The binder covered a long, largely hydrophobic face formed by the helices of a histidine kinase, with a few charged side chains along its edges. The starting design, an 88-residue minibinder, laid its second and third helices along this face. All structures and binding effects described here were computed rather than measured.

Target sequence: MTDQISRPGTQPSQNDNSQSQIPEDLAVEIRKLAHDLSNALEIIVQTSYLLSTTEMKEPASDWLRMLDGGVQKALDLNISLRNYIKAHSPT

Starting design: MSEEEEEELEEAEELREAILELAKAAVDSELLRENKRALKRAEELYRKYVRYYVESGDPNLKELIKIVREYMRVLVKMFRYMVKIINA

Folding the sequences together gives this model.
């Protein structure tokens, strides 16, 4: 008896435009990075608030304004990062 | 190692150097102590994952690392302003 090796069926070739998946073990590590970035941001925001309760003149008042602008940008990036991880992670 | 991977390693090193320089410039201020620790911790993890991206060549990490790089750049800029304010 000659046993013919069964070939798996041809895998359909898909041009998959859906987003790539981050392997699960890496996704756990990347969520840890995102958490630690959020923690750093929280600490910086707390310090920014404390500085804002202090009376300041130029140029420090301008630097405080720039710091506040940075808070808004970092919050937007935090959202982008979390959305990216969610969209590219196994559940 | 691709040219893009070399650029990511270079950017990560530039951020590390900026953080170290700013940490020296932040006088021993109790107000900034936790900021310095948190920023250094976040940078260490970022640099670790950039190296992981370079070693693995995983395309899933390419866009992720770009987002994290920009996030780190903003945090470093914020820390720079805090140092300026406190040293003023």
């Amino acid at each position: 008896m000659t046993d013919q090796i069964s070939r798996p069926g041809t895998q359909p070739s898909q041009n998959d435009n859906s987003q790539s998946q981050i392997p699960e073990d890496l996704a756990v590590e990347i969520r840890k990075l995102a958490h630690d970035l959020s923690n750093a941001l929280e600490i910086i925001v707390q310090t920014s608030y404390l500085l804002s309760t202090t009376e300041m003149k130029e140029p420090a008042s301008d630097w405080l304004r720039m710091l506040d602008g940075g808070v808004q940008k970092a919050l937007d990036l935090n959202i982008s990062l979390r959305n990216y991880i969610k969209a590219h992670s196994p559940t | 190692m691709s040219e893009e991977e070399e650029e990511e390693l270079e950017e990560a090193e530039e951020l590390r150097e900026a953080i170290l320089e700013l940490a020296k410039a932040a006088v021993d201020s109790e107000l900034l102590r936790e900021n310095k620790r948190a920023l250094k911790r976040a940078e260490e993890l970022y640099r670790k994952y950039v190296r992981y991206y370079v070693e693995s060549g995983d395309p899933n990490l390419k866009e992720l690392i770009k987002i994290v790089r920009e996030y780190m750049r903003v945090l470093v800029k914020m820390f720079r302003y805090m140092v300026k304010i406190i040293n003023a």

The first step combined the swaps A38D, Y71Q and Y81L, and the complex was predicted to be far less stable than with the starting design. Binder Y71 had lain among target L37, L41, A74, L77 and L81 and hydrogen-bonded to N78, while A38 had touched target A40 and Y81 had rested on W63 and M66. The variant could not be placed reliably, so its contacts were unknown. A polar glutamine in such hydrophobic surroundings was a plausible cause.

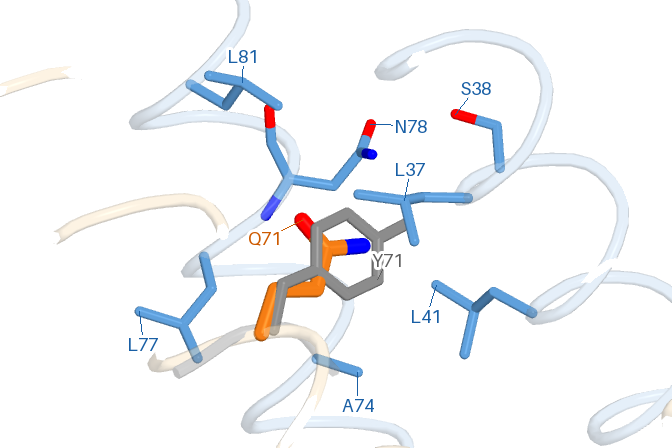
Y71Q near target L37, L41, L77 and N78, with the old side chain gray, the new one orange and target residues blue. Here and below, any dashes link polar atoms that lie close in one sampled model; the text goes by what most predictions agree on, which may be fewer bonds.

Predicted binding after E63D, Y81I and I85N, again made on the starting design, was greatly reduced. Binder E63 had touched target Y84, and Y81 and I85 had flanked target W63, with I85 also reaching L51, M56 and L64. No dependable binding mode emerged. Asparagine would be expected to suit that nonpolar cluster poorly.

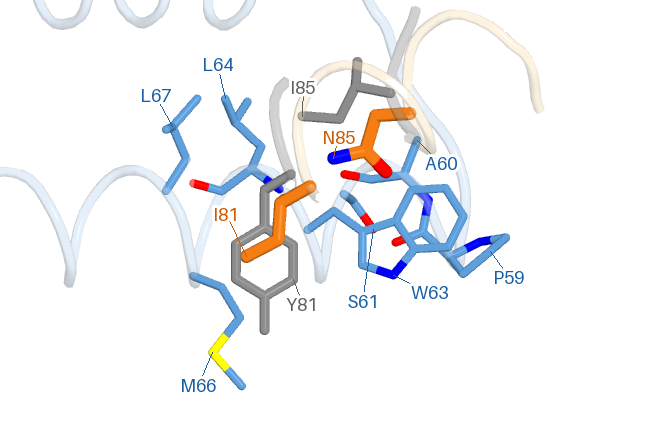
I85N and Y81I near target W63, L64 and M66, with the variant superimposed on the earlier design's pose.

What N35I, N60I and Y71Q did to modelled binding was weaken it severely. Binder I35 lost the hydrogen bond to target T47, and I60 exchanged Q21 for contacts with Y84 and H88. Q71 bonded to the backbone of target A74 but otherwise touched only L37 and L77, which suggested that a new hydrogen bond did not repay the lost packing.

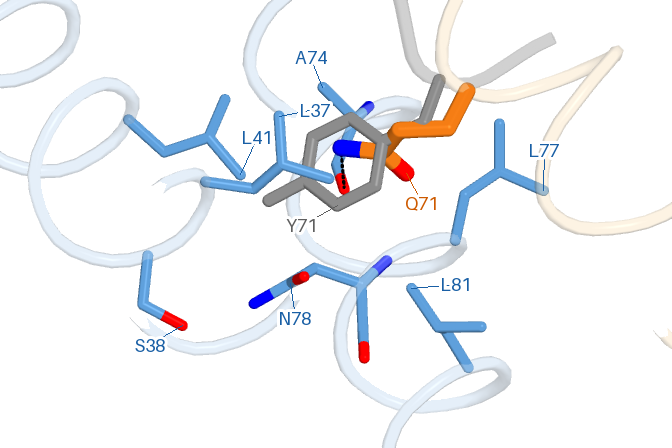
Y71Q beside target L37, A74, L77 and N78.

The model output for L31R, A42E and L64V was impaired binding. Binder R31 left target T47 and L51 for I43 and a hydrogen bond to Q46, while V64 kept the leucine's partners, I30 and Y84. E42 packed more closely than alanine had, but brought its negative charge near target D36, a likely source of repulsion.

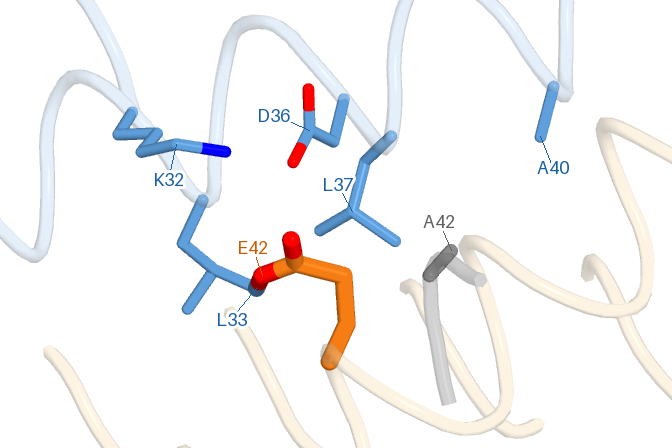
A42E near target L33, D36 and L37.

A42I, N60K and K84L together pushed predicted binding downward. Binder I42 reached target L37 and L84 stayed on W63, but K60 lost the contact with I22 and the hydrogen bond to Q21. Binder V68, Y71 and M72 each also lost a leucine partner, suggesting a looser central interface. The starting design remained the best design so far.

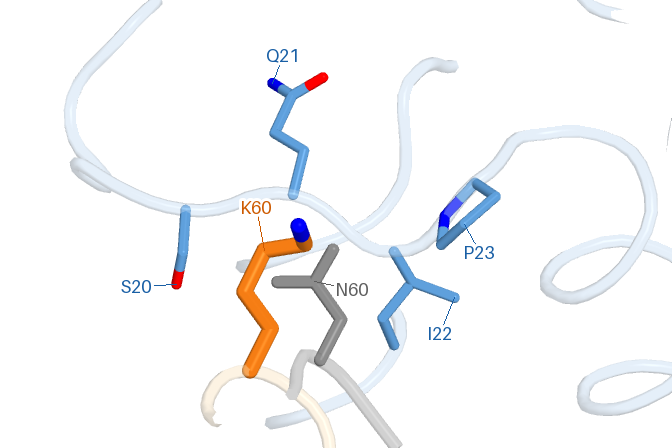
N60K beside target S20, Q21 and I22.

When the binder acquired Y49I, N60I and M78L, the complex was predicted to be more stable. Binder I49 gave up the tyrosine's hydrogen bonds to target E29 but kept I30 and L33. I60 nestled against target I22, Y84 and H88, and L78 retained the methionine's partners I44, L67, G70 and V71. Binder L75 and Y81 gained contacts with target L37 and L67, respectively. Better hydrophobic fit may have explained the gain, though no swap could be credited alone. All three were carried forward in the new best design so far.

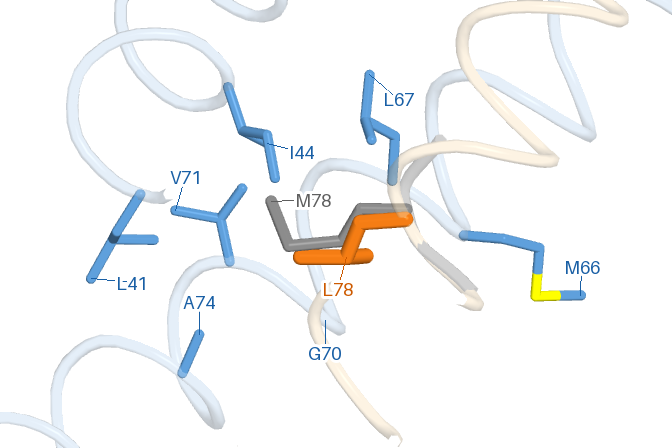
M78L among target I44, L67, G70 and V71.

Computed binding after L31K, K40R and Y71Q was reduced. Binder position 31 still touched target I43, and position 40 made no lasting contact with either side chain. Q71 lost target L41, L81 and the hydrogen bond to N78, bonding instead to the A74 backbone. Glutamine here had now accompanied three losses.

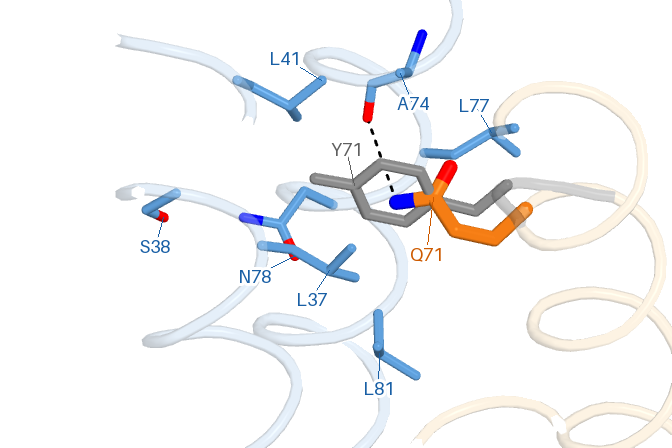
Y71Q with target L41, A74, N78 and L81.

The effect of L64W, V68I and V74Y, relative to the best design so far, was a large drop in predicted binding. Binder W64 added target I22, I85 and H88 to its partners and Y74 added G70, but I68 lost L81. The salt bridge from binder E70 to target K73 also disappeared. Three larger side chains may have wedged the helices apart.

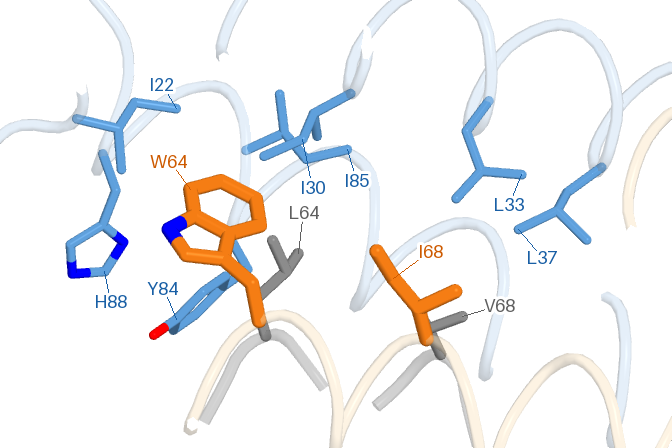
L64W and V68I near target I30, L33, Y84 and I85.

For A42E, L45K and L75Q, the model returned impaired binding. Binder E42 again lay against target D36, which formed a salt bridge with the new K45 but lost the one with binder R41. Q75 traded packing on target L37 and L41 for a backbone hydrogen bond, probably a poor exchange in a hydrophobic site.

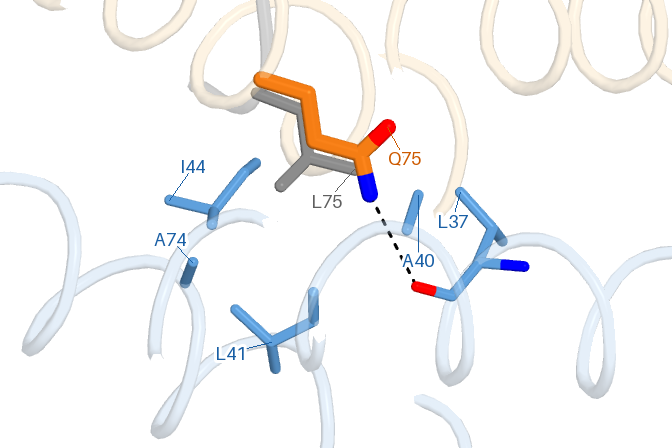
L75Q among target L37, L41 and I44.

In essence, E34A, A42S and V74P drove predicted binding sharply down. Binder A34 and S42 let go of target I43 and L37, and P74 kept L77 but lost K73 and A74. Proline lacks the backbone NH that a helix needs and may have distorted the third helix. New contacts from binder R16, I19 and A23 suggested a shifted pose.

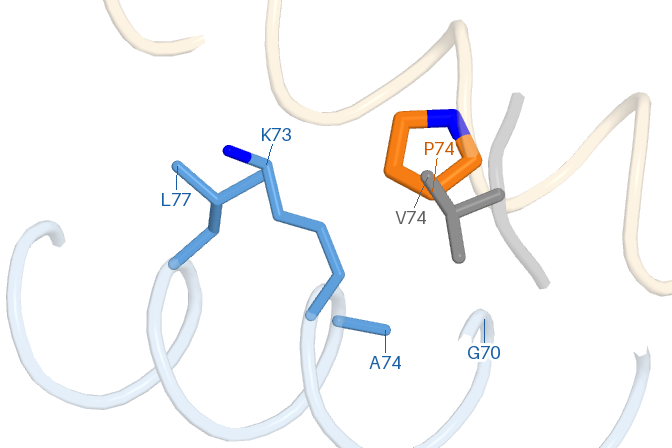
V74P beside target K73, A74 and L77.

With I49Y, I60N and Y71L, the complex was expected to be far less stable. The first two swaps restored starting residues: binder Y49 lost target L33 while reaching L26, and N60 lost its packing on I22, Y84 and H88. L71 gained target A74 but lacked L41, N78 and L81. The result was consistent with a benefit from the two isoleucines, without separating it from the change at 71.

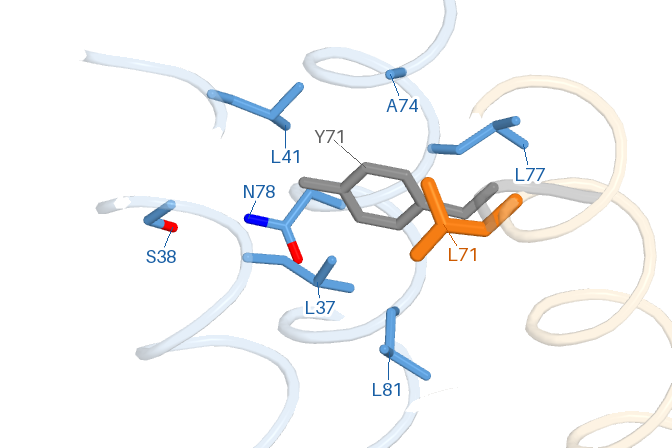
Y71L near target L37, A74, L77 and N78.

Predicted binding after N35I, L78M and Y81L was about unchanged. Binder I35 lost a hydrogen bond to the target A40 backbone but stayed on I43 and I44. M78 and L81 kept all their predecessors' partners, so these sites seemed to accept more than one hydrophobic shape. The swaps were not retained.

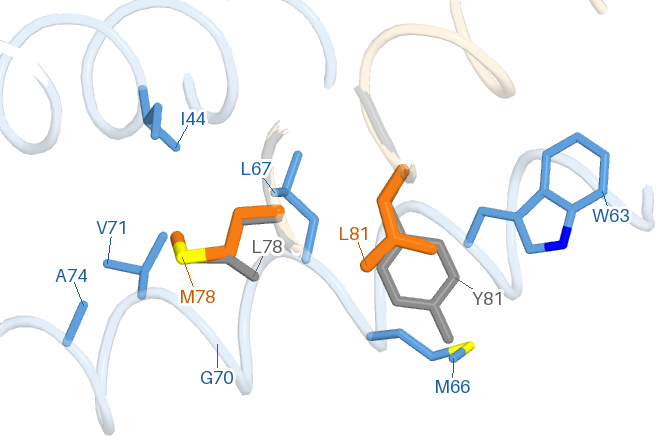
L78M and Y81L near target I44, W63, M66 and L67.

What I49E, E63I and V68F did to computed binding was reduce it greatly. Binder E49 no longer held target I30 or L33, as might be expected of a charge facing a nonpolar patch. I63 stayed on target Y84, while F68 spread onto I30 and L37. The ring may have crowded the interface, since binder N35, A38 and L39 all lost contacts.

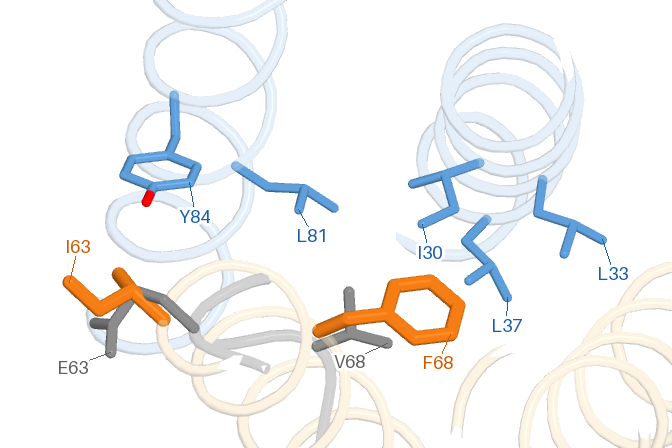
V68F and E63I near target I30, L33, L81 and Y84.

The model output for N35Q, E43F and Y71L was essentially unaltered binding. Binder Q35 touched only target I44, and position 43 stayed clear of the target. L71 packed on target L37, A74 and L77 without bonding to N78. That hydrogen bond therefore appeared dispensable, and the trouble with glutamine was more probably its polarity. The best design so far was kept.

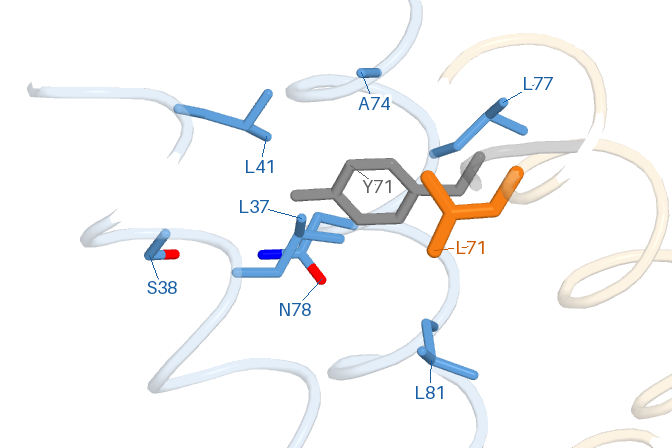
Y71L against target L37, A74 and L77.

Overall, L39I, I49F and E70L sent predicted binding steeply downward. Binder I39 lost target A40, F49 moved from L33 toward L26, and L70 kept L77 but could not form the salt bridge with K73. As with tyrosine, an aromatic ring at 49 may have fitted less well than isoleucine.

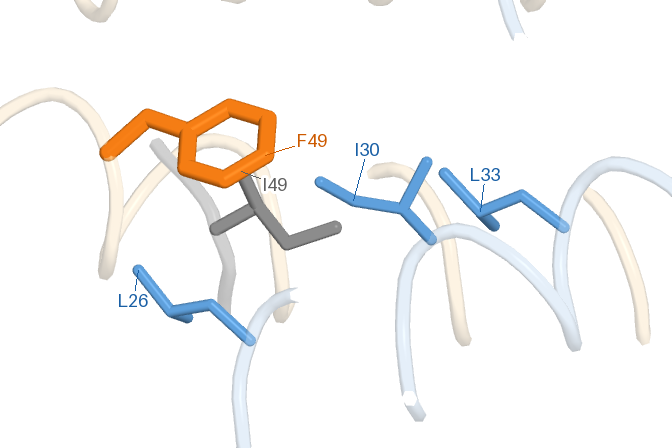
I49F near target L26, I30 and L33.

Once the binder carried E34F, Y46D and I85Q, the modelled complex was much less stable. Binder F34 moved from target I43 to A40, and D46 lost a marginal contact with L33. Q85 retained only target W63, abandoning L51, M56 and L64. This second polar replacement at 85 again pointed to a need for a nonpolar side chain.

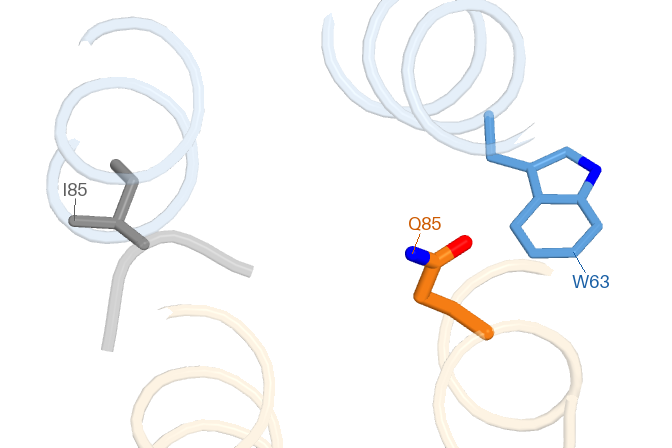
I85Q beside target W63, with the old binder superimposed on the new pose.

Computed binding after L45Q, L64F and Y81I stayed roughly level. Binder Q45 gained a hydrogen bond to target E29, and F64 added L33, L81 and I85. Conversely, I81 lost target L67, and binder K48 lost its salt bridge to E29. Gains and losses may have cancelled, and none of the swaps was carried forward.

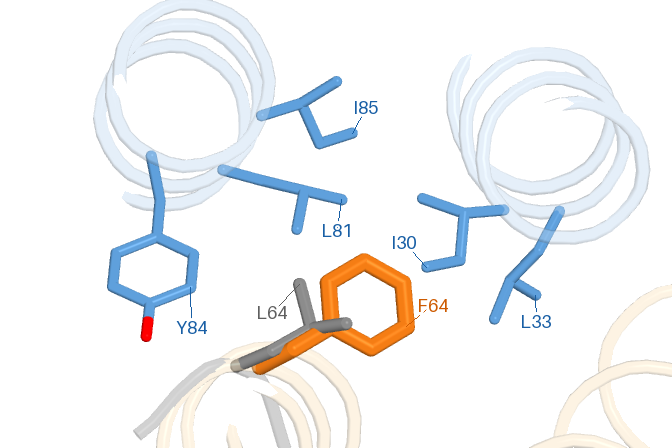
L64F among target I30, L33, L81 and Y84.

What A38D, E43F and L45S did to predicted binding was improve it. Binder S45 hydrogen-bonded to target E29 and still touched L33, a reasonable fit for a small polar residue at the edge of the hydrophobic face. D38 added target N39 to its A40 contact, despite lying near the like-charged D36, and F43 made no persistent contact. These contacts did not establish which swap helped. All three were kept in the new best design so far.

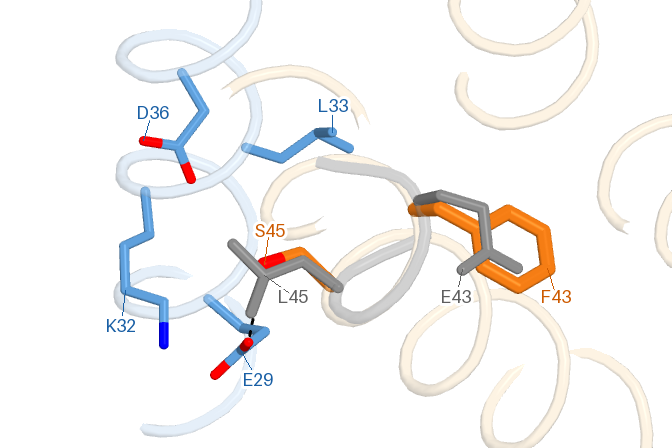
L45S and E43F, shown with target E29, K32, L33 and D36.

For E34I, E70M and L78Y, the model indicated severely impaired binding. Binder I34 stayed on target I43, but M70 lost the salt bridge to K73. Y78 bonded to the target G70 backbone and lost V71, perhaps being too large for a site that had accepted leucine and methionine.

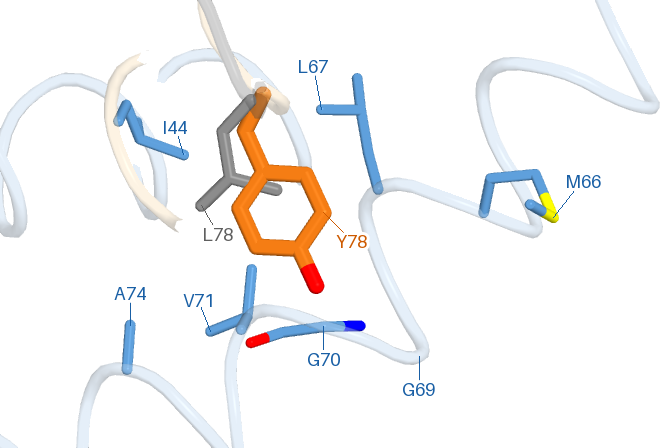
L78Y near target I44, L67, G70 and V71.

The best design overall carried A38D, E43F, L45S, Y49I, N60I and M78L. It was predicted to bind better than the starting design, with a confidently modelled interface.

Final design: MSEEEEEELEEAEELREAILELAKAAVDSELLRENKRDLKRAFESYRKIVRYYVESGDPILKELIKIVREYMRVLVKLFRYMVKIINA

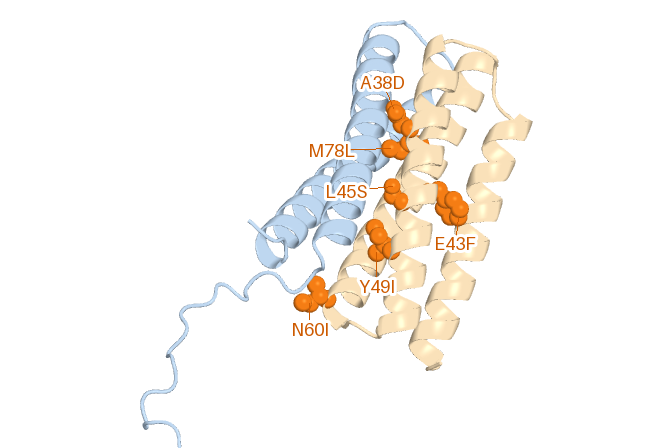
The final complex, with the target pale blue, the binder pale orange and side chains that differ from the start as orange spheres.

The predictions favored a continuous hydrophobic stripe on the binder's third helix, although every step changed three residues and single-position preferences remain inferences. Binder 71 and 75 were best kept hydrophobic against target L37 and L41, with tyrosine or leucine workable at 71. Position 78 suited leucine or methionine over target I44 and L67, and 85 suited isoleucine against L51, M56, W63 and L64. Isoleucine was also favored at binder 49, facing target I30, and at 60, facing I22, Y84 and H88. Binder 81 tolerated tyrosine, leucine or isoleucine, and 64 leucine or phenylalanine.

At the edges, the predictions favored polar partners for the target's charges: binder R41 for D36, E70 for K73, and S45 and K48 for E29. They argued against polar side chains at binder 71, 75 and 85, glutamate at 42 or 49, proline at 74, and added bulk at 49, 68, 74 or 78. Every variant that replaced binder E34 was also predicted to bind far worse, though its contacts did not reveal why.